Biochemist: The target is a zeta toxin from Bacteroidota, possibly a single domain of it: MLVFWLNSEELAISRVETRVKEGGHHIPEDVIRRRYKSGLKNFFNLYLAKVDNWLFVNNSGDTYEIIAEGALKEETISNVEQWEDLKRNYYGN

The starting minibinder is: QSESFVAFPPDYDLGPGNDGVIVIASSKYDEEFLKAAEEIAKLLNEGSRESYKRLIELFKEYGIEVV

Predicted structure:
């Protein structure tokens, strides 16, 4: 499982707006924010425990940064600070 | 499970206007798939019409279905 994460709701809104200019459908800001939160909560609370292999990537701006990965119940955390912040905000909530 | 797919937000716009989180499930988790992940990330950041056309081609090449 691959997860591409933008590190703020504002960046997610900006990326949707860019896509609308390229012919994508408009999505209201409140819907974008709700889906952002639900997507992260679902990953941490539903998908993380059920998949054998996953990669979590910070894809913000020009940065491709692997934050964490899992294989067969083993986790490798490459960015501890961001990973713990994500878990604090979305895991168990 | 064994099937490869991409989960976009339920509205399925031209790309991951997806609220900042894109989940791609694949049964092929190897070095070649991980190299495709970098290209997918690059194309997602570019956000042009040509980049989305290339994304769709990559999804087909790796057997990734849009759901």
């Amino acid at each position: 499982m691959l997860v591409f994460w933008l590190n703020s709701e504002e960046l997610a809104i900006s990326r949707v707006e860019t896509r609308v200019k390229e012919g994508g459908h408009h999505i209201p800001e409140d819907v974008i924010r709700r889906r952002y939160k639900s997507g992260l909560k679902n990953f941490f609370n539903l998908y993380l425990a059920k998949v054998d292999n996953w990669l979590f990537v910070n894809n913000s701006g020009d940065t491709y940064e692997i934050i964490a990965e899992g294989a067969l119940k083993e986790e490798t955390i490459s960015n501890v600070e961001q990973w713990e912040d994500l878990k604090r905000n979305y895991y168990g909530n | 499970q064994s099937e490869s797919f991409v989960a976009f937000p339920p509205d399925y716009d031209l790309g991951p206007g997806n609220d900042g989180v894109i989940v791609i499930a694949s049964s092929k988790y190897d070095e070649e798939f991980l190299k495709a992940a970098e290209e997918i990330a690059k194309l997602l950041n570019e956000g042009s019409r040509e980049s989305y056309k290339r994304l769709i081609e990559l999804f087909k090449e790796y057997g990734i279905e849009v759901v």

Structural biologist: Every structure and every effect on binding here comes from computational prediction, not from measurement.

Biochemist: What does I22L do to the binder?

Structural biologist: It is predicted to diminish binding. I22, in the binder's first strand, makes a backbone hydrogen bond with target F4 and rests against that residue's side chain. With leucine, the complex can't be placed reliably. Leucine is equally hydrophobic but branches farther from the backbone, which may fit poorly in this version of the binder.

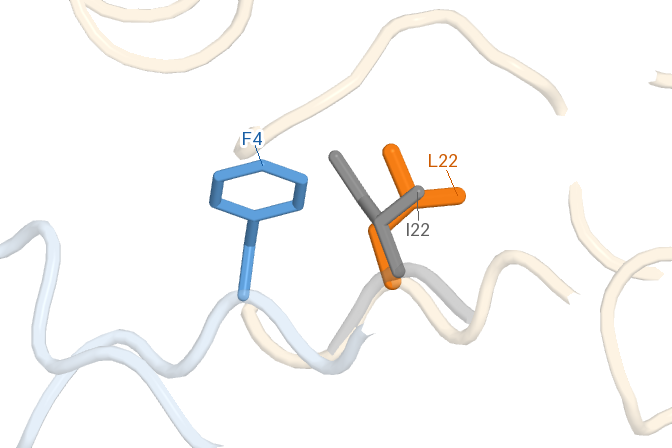
Binder I22L beside target F4, with the old side chain gray, the new one orange and target residues blue. The close-ups each come from a single predicted structure, whose polar contacts are dashed; the text follows the consensus of the predictions, so the two can differ.

Biochemist: How about I22W, I24V and F33L together?

Structural biologist: The modelled interaction gets weaker. In the starting design, still the incumbent, binder I24 pairs its backbone with target L2 and touches F4, while F33 in the first helix covers L2. The mutant has no dependable binding position. Enlarging one side chain and shrinking its neighbours may spoil the hydrophobic fit.

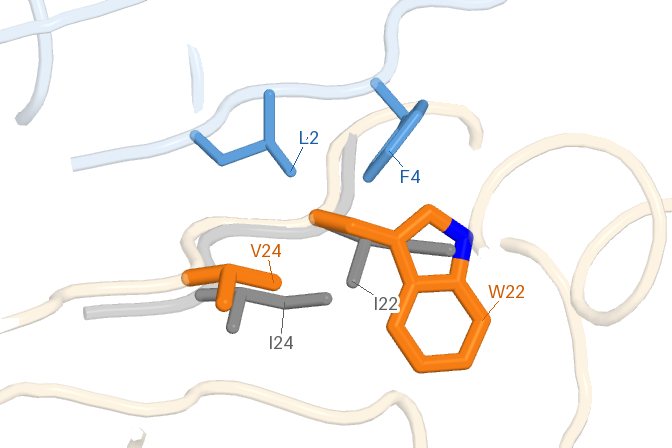
Binder I22W and I24V with target L2 and F4.

Biochemist: And L14R, E38N and Y52R?

Structural biologist: These are predicted to diminish binding, and the docking becomes uncertain. Binder L14 is a loop residue without a lasting contact, E38 lies against target Y64, and Y52 in the second helix touches and hydrogen bonds to target R19. An arginine there could repel R19, though that mutation isn't isolated.

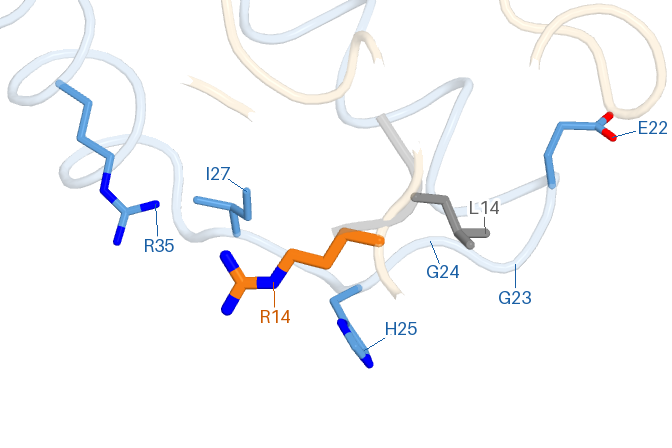
Binder L14R near target H25, I27 and R35, with the designs superimposed.

Biochemist: What happens with P16S, F33M and A37S?

Structural biologist: The modelled interaction weakens, with no clear arrangement of the chains. Binder P16, in a loop, only grazes target R19, but F33 and A37 both meet target L2. Losing the ring and adding a polar hydroxyl may make a poorer cover for that leucine.

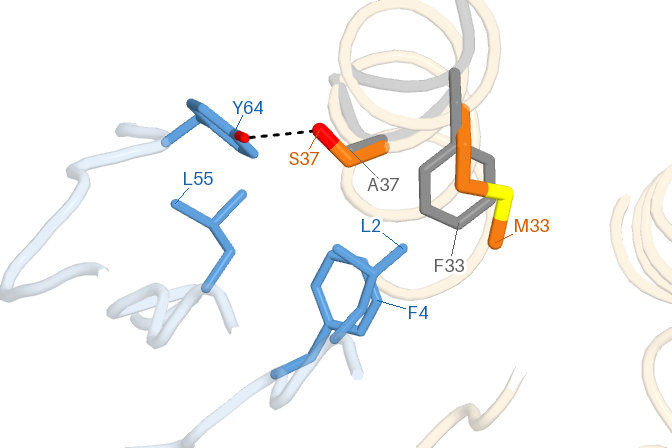
Binder A37S and F33M with target L2, F4, L55 and Y64.

Biochemist: What about D19Q alone?

Structural biologist: Binding is predicted to diminish, and the mutant's placement is unreliable. Binder D19 sits in a loop and merely brushes target A12, so its contacts don't explain the loss.

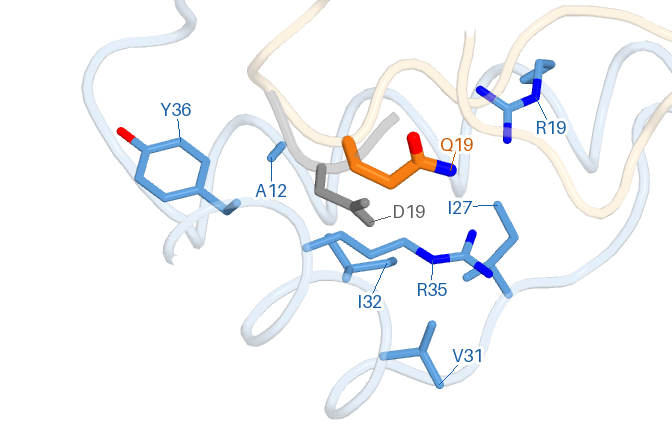
Binder D19Q among target residues including A12, R19 and R35.

Biochemist: Suppose we combine G15D, D19V and Y29V.

Structural biologist: The modelled interaction gets weaker, and no trustworthy complex emerges. Binder G15 and D19 touch little or nothing, whereas Y29, in the loop after the first strand, lies on target N53 and W54 and hydrogen bonds to the W54 backbone. Valine has neither the ring nor the hydroxyl, making it a plausible suspect.

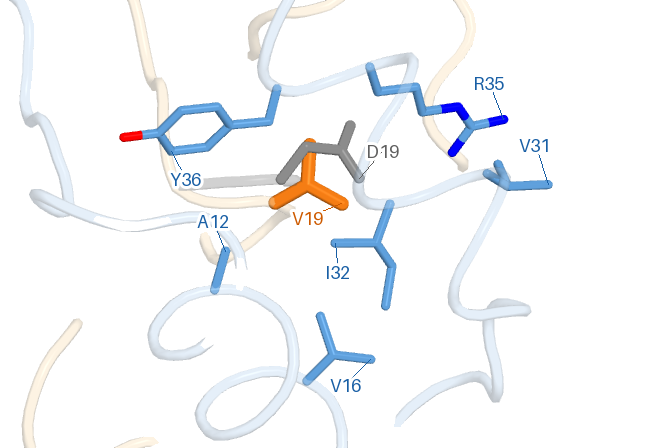
Binder D19V near target A12, V16, R35 and Y36.

Biochemist: How do I24S, I40N and R49H fare?

Structural biologist: They are predicted to diminish binding, leaving the orientation unresolved. Binder I24 and I40 meet target F4 from the strand and the first helix, while R49 hardly reaches target E22. Small polar side chains probably make poor partners for that aromatic ring.

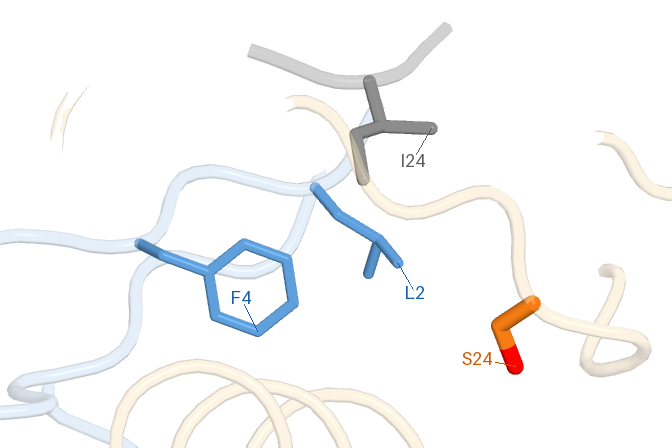
Binder I24S with target L2 and F4, with the designs superimposed.

Biochemist: And N45Q by itself?

Structural biologist: The modelled interaction stays about the same. Binder N45, in the first helix, hydrogen bonds to target R15, N59 and the G61 backbone. The longer glutamine instead touches D62 and bonds to the T63 backbone. The binder shifts: its D19 forms a salt bridge with target R35, its R49 bonds to the target E22 backbone, and its V67 meets target Y47. Gains and losses seem to cancel, and the starting design stays.

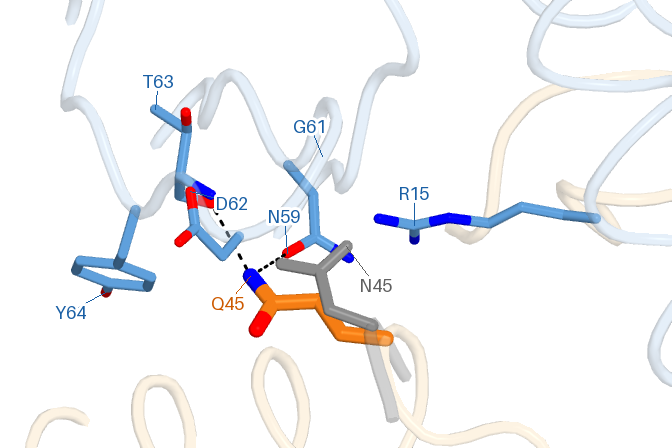
Binder N45Q with target R15, N59, G61, D62, T63 and Y64.

Biochemist: What comes of D19Q, Y29W and N45K?

Structural biologist: They are predicted to boost binding, and this mutant becomes the incumbent. Binder W29 gives up the tyrosine's hydrogen bond but keeps target N53 and W54 and extends over M1, L2 and L55, spanning neighbouring strands. K45 lies along target N59 and bonds to the G61 and T63 backbones, whose carbonyls would suit its amine. Q19 loses the faint touch on target A12 and was unfavorable alone, so the other mutations are likelier sources of the gain.

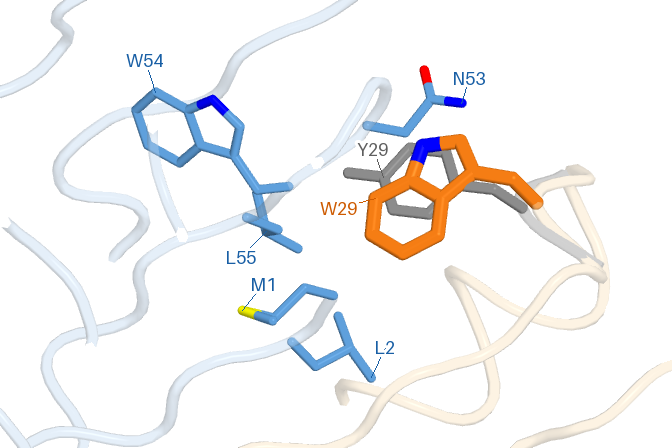
Binder Y29W with target M1, L2, N53, W54 and L55.

Biochemist: From there, what do D13L, V23I and W29F do?

Structural biologist: The modelled interaction gets weaker. Binder F29 retains most of the tryptophan's partners but loses target L2. In the strand, I23 adds target V3 and Y47 to its contact with M1, while loop residue L13 loses a marginal touch on target H25. Binder Y12 and V21 also pick up target I27 and Y36, respectively, but the additions don't compensate.

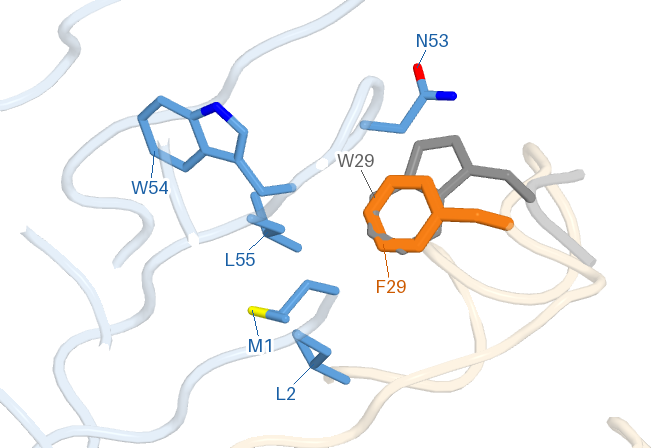
Binder W29F against target M1, L2, N53, W54 and L55.

Biochemist: What about P9K, D13V and R49K?

Structural biologist: Predicted binding is essentially unchanged, so the incumbent stays. Binder position 9 has no persistent contact either way, V13 loses the brush with target H25, and K49 skims target E22 as the arginine did. These positions seem peripheral.

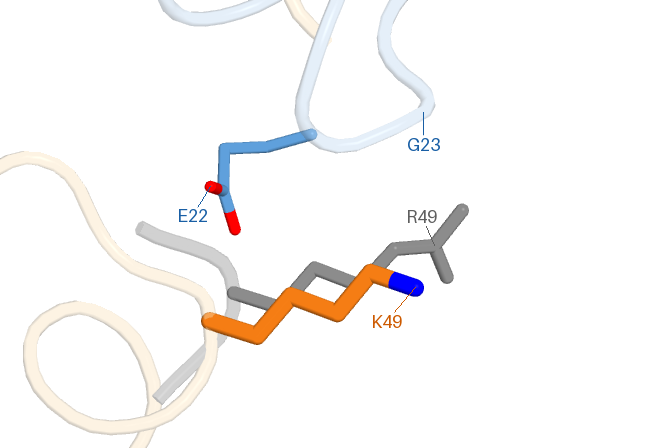
Binder R49K near target E22 and G23.

Biochemist: And W29F on its own?

Structural biologist: It is predicted to diminish binding sharply, and the complex is no longer well defined. This isolates binder W29, whose broad indole presumably covers the patch from target M1 to L55 better than a phenyl ring can. The earlier mutant containing F29 suffered less, so the cost depends on the rest of the binder.

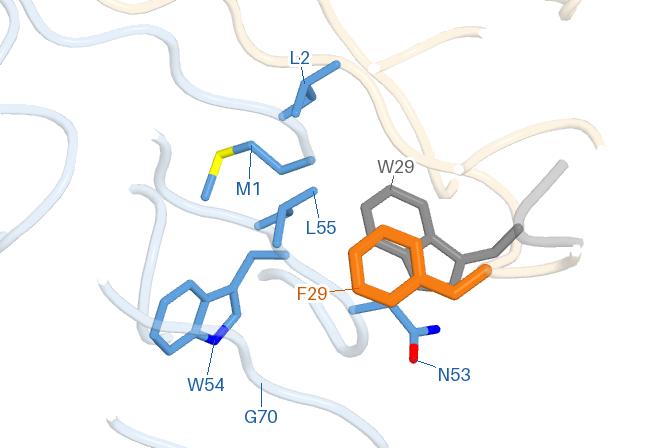
Binder W29F with target M1, L2, N53, W54, L55 and G70.

Biochemist: How do P16E, A25Q and G47D turn out?

Structural biologist: The modelled interaction gets much stronger, giving a new incumbent. Binder P16 had no stable contact, but E16 forms a salt bridge with target R35, touches I27 and bonds through its backbone to R19. D47, in the loop between the helices, turns a glancing contact with target R19 into a salt bridge. Q25, in the strand, settles against target M1, which alanine scarcely reached. Binder N18 also gains a backbone bond to target R19, and binder Q19 engages target I27 and R35. Acids facing arginines are an appealing explanation, though no single mutation can take the credit.

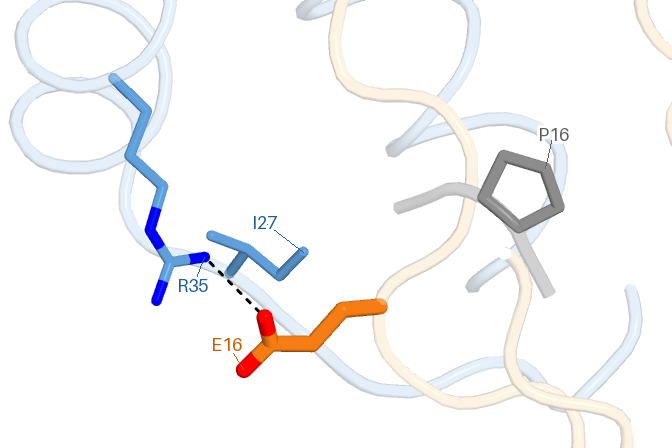
Binder P16E with target I27 and R35, with the designs superimposed.

Biochemist: What follows from V21P, I22M and L34F?

Structural biologist: Predicted binding diminishes greatly. Binder V21 had nestled against target Y36, G39 and L40, and I22 had paired with the F4 backbone; neither replacement holds a contact. Proline lacks an amide hydrogen and tends to distort strands, which may undo the pairing. The binder shifts and E16 loses its partners. It gains other contacts, including its F34 with target L55 and its F8 with target F4, but they don't make up the loss.

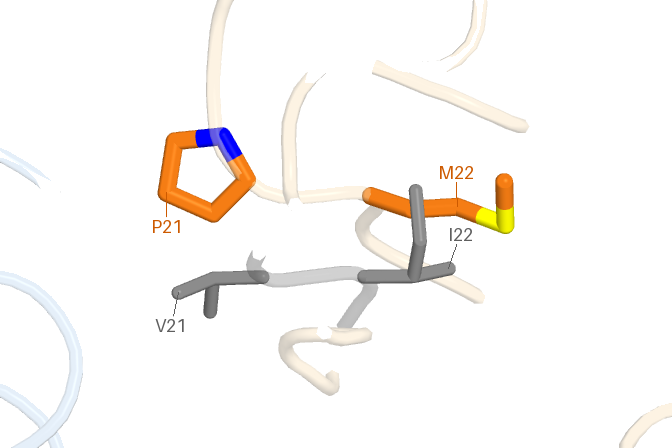
Binder V21P and I22M, with the designs superimposed and no target residue close enough to draw.

Biochemist: And I22L with S26P and F33L?

Structural biologist: This combination is predicted to boost binding and is carried forward. Binder L22 keeps the backbone bond to target F4 and adds side-chain contact. P26 newly grazes target M1, and the smaller L33 nearly lets go of target L2, which binder I24 now leans on. Binder Q19 reaches target V16, and binder L44 bonds through its backbone to target R15. Meanwhile binder E16 loses target R19 and I27, and Q19 loses its bond to R35. Since I22L alone was unfavorable in the starting design, its effect seems to depend on its surroundings.

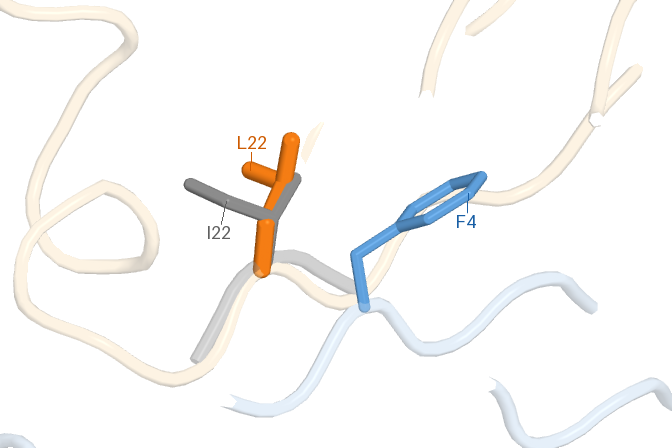
Binder I22L beside target F4.

Biochemist: What do G20L, V21Q and K45H give?

Structural biologist: The modelled interaction gets far weaker, without a credible docking. Binder G20 makes a backbone bond to target L6, where a side chain might crowd the fit. Glutamine puts a polar group on V21's largely hydrophobic site. Histidine is shorter than K45 and may miss the backbone of target N59, G61 and T63. Any of these could be responsible.

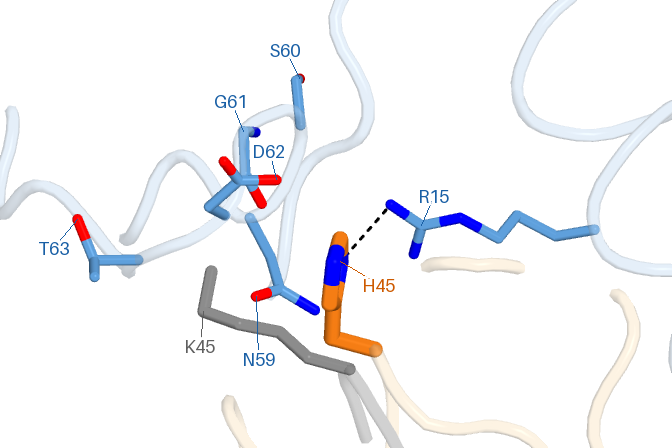
Binder K45H with target R15 and the stretch from N59 to T63.

Biochemist: How about Q25L, L44K and V67E?

Structural biologist: They are predicted to diminish binding severely, and the binder's position becomes doubtful. In the incumbent, Q25 hydrogen bonds to the target M1 backbone, which a leucine side chain cannot do. Binder L44 rests on target F4, and the terminal V67 on target M1 and Y47. Charges at those nonpolar contacts are probably costly.

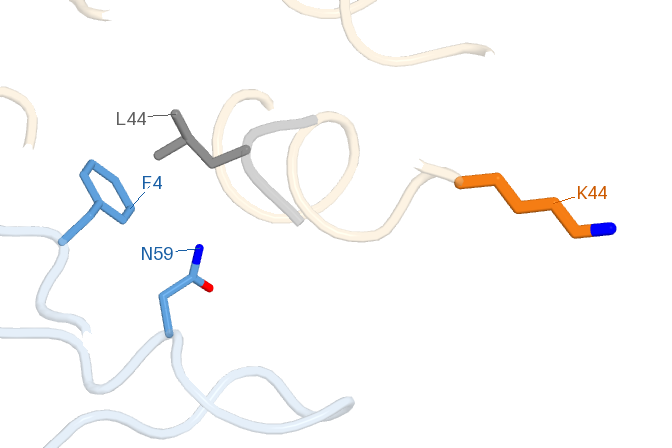
Binder L44K with target F4 and N59, with the designs superimposed.

Biochemist: And L22V, V23E and I40L?

Structural biologist: The modelled interaction is much weaker, with no settled complex. Binder L22 and I40 both contact target F4, and V23 lies against target M1 and V3. Burying a glutamate there is the likeliest problem, though the reshaping around F4 could contribute.

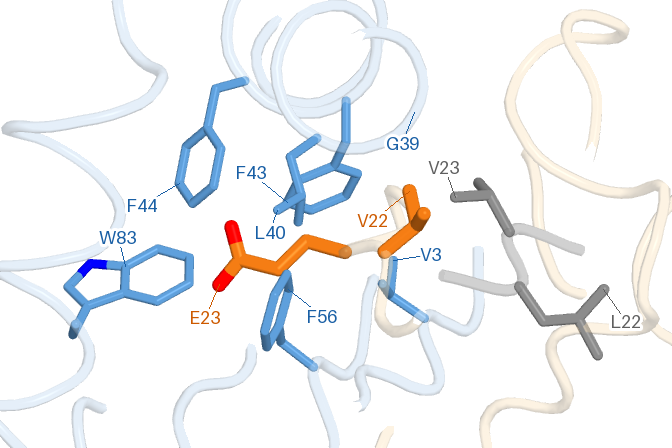
Binder V23E and L22V near target V3, L40 and F43, with the designs superimposed.

Biochemist: What does G17E do?

Structural biologist: It is predicted to boost binding, and it takes over as the incumbent. Neither glycine nor glutamate at this binder loop position holds a target contact. Nearby, binder G15 gains a backbone bond to target R19, and E16 meets target H25. Contacts fade between binder Q19 and target V16, L22 and target F4's side chain, and L44 and target R15. The benefit seems indirect, perhaps from a less flexible loop or more negative charge near the target's arginines.

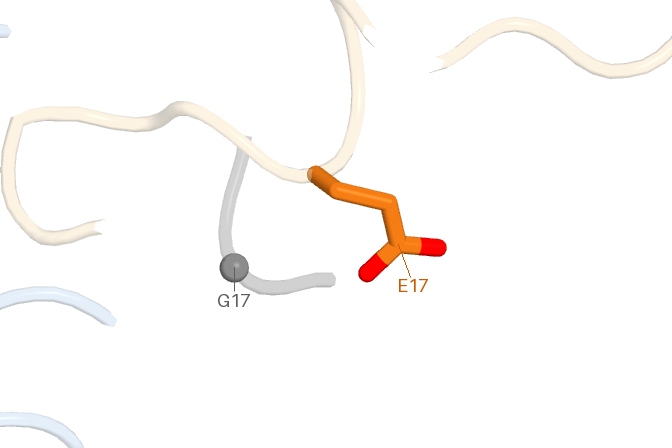
Binder G17E, with the designs superimposed and no target residue close enough to draw.

Biochemist: Which design comes out best overall?

Structural biologist: That one. It carries P16E, G17E, D19Q, I22L, A25Q, S26P, Y29W, F33L, N45K and G47D, and its modelled interaction is confidently placed and far stronger than the starting design's. Its sequence is: QSESFVAFPPDYDLGEENQGVLVIQPSKWDEELLKAAEEIAKLLKEDSRESYKRLIELFKEYGIEVV

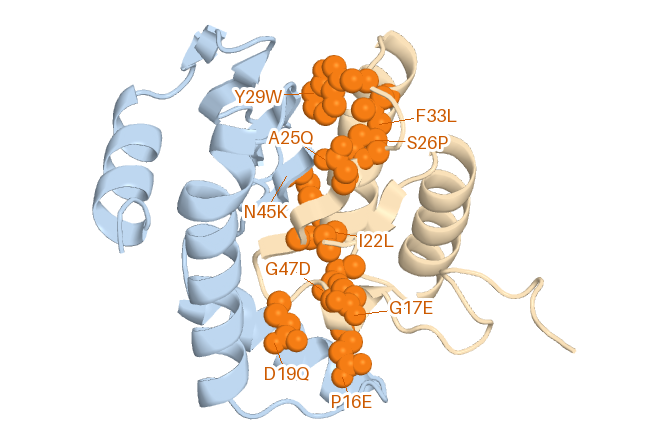
The final complex, with the target pale blue, the binder pale orange and side chains that differ from the start as orange spheres.

Biochemist: So what does this target want from a binder?

Structural biologist: The predictions favor a strand paired with the target's own, with binder G20, L22 and I24 bonding to the backbones of target L6, F4 and L2. Around it they favor hydrophobic side chains: binder V21 against target Y36 and L40, V23 and V67 by target M1, I24 and A37 on target L2, and I40, A41 and L44 over target F4. The clearest individual preference is tryptophan at binder position 29, spanning target M1, L2 and N53 to L55.

At the edges, they favor hydrogen bond donors, with binder Q25 at the target M1 backbone and K45 in the target's N59 to T63 loop. They also favor acids toward the arginine-bearing side: binder D47 pairs with target R19, while E16 and E17 lie in the loop whose backbone holds that same arginine. Much of this rests on combined mutations, but the predictions argue against shrinking W29, putting proline at binder position 21, or placing polar or charged groups in the hydrophobic contacts.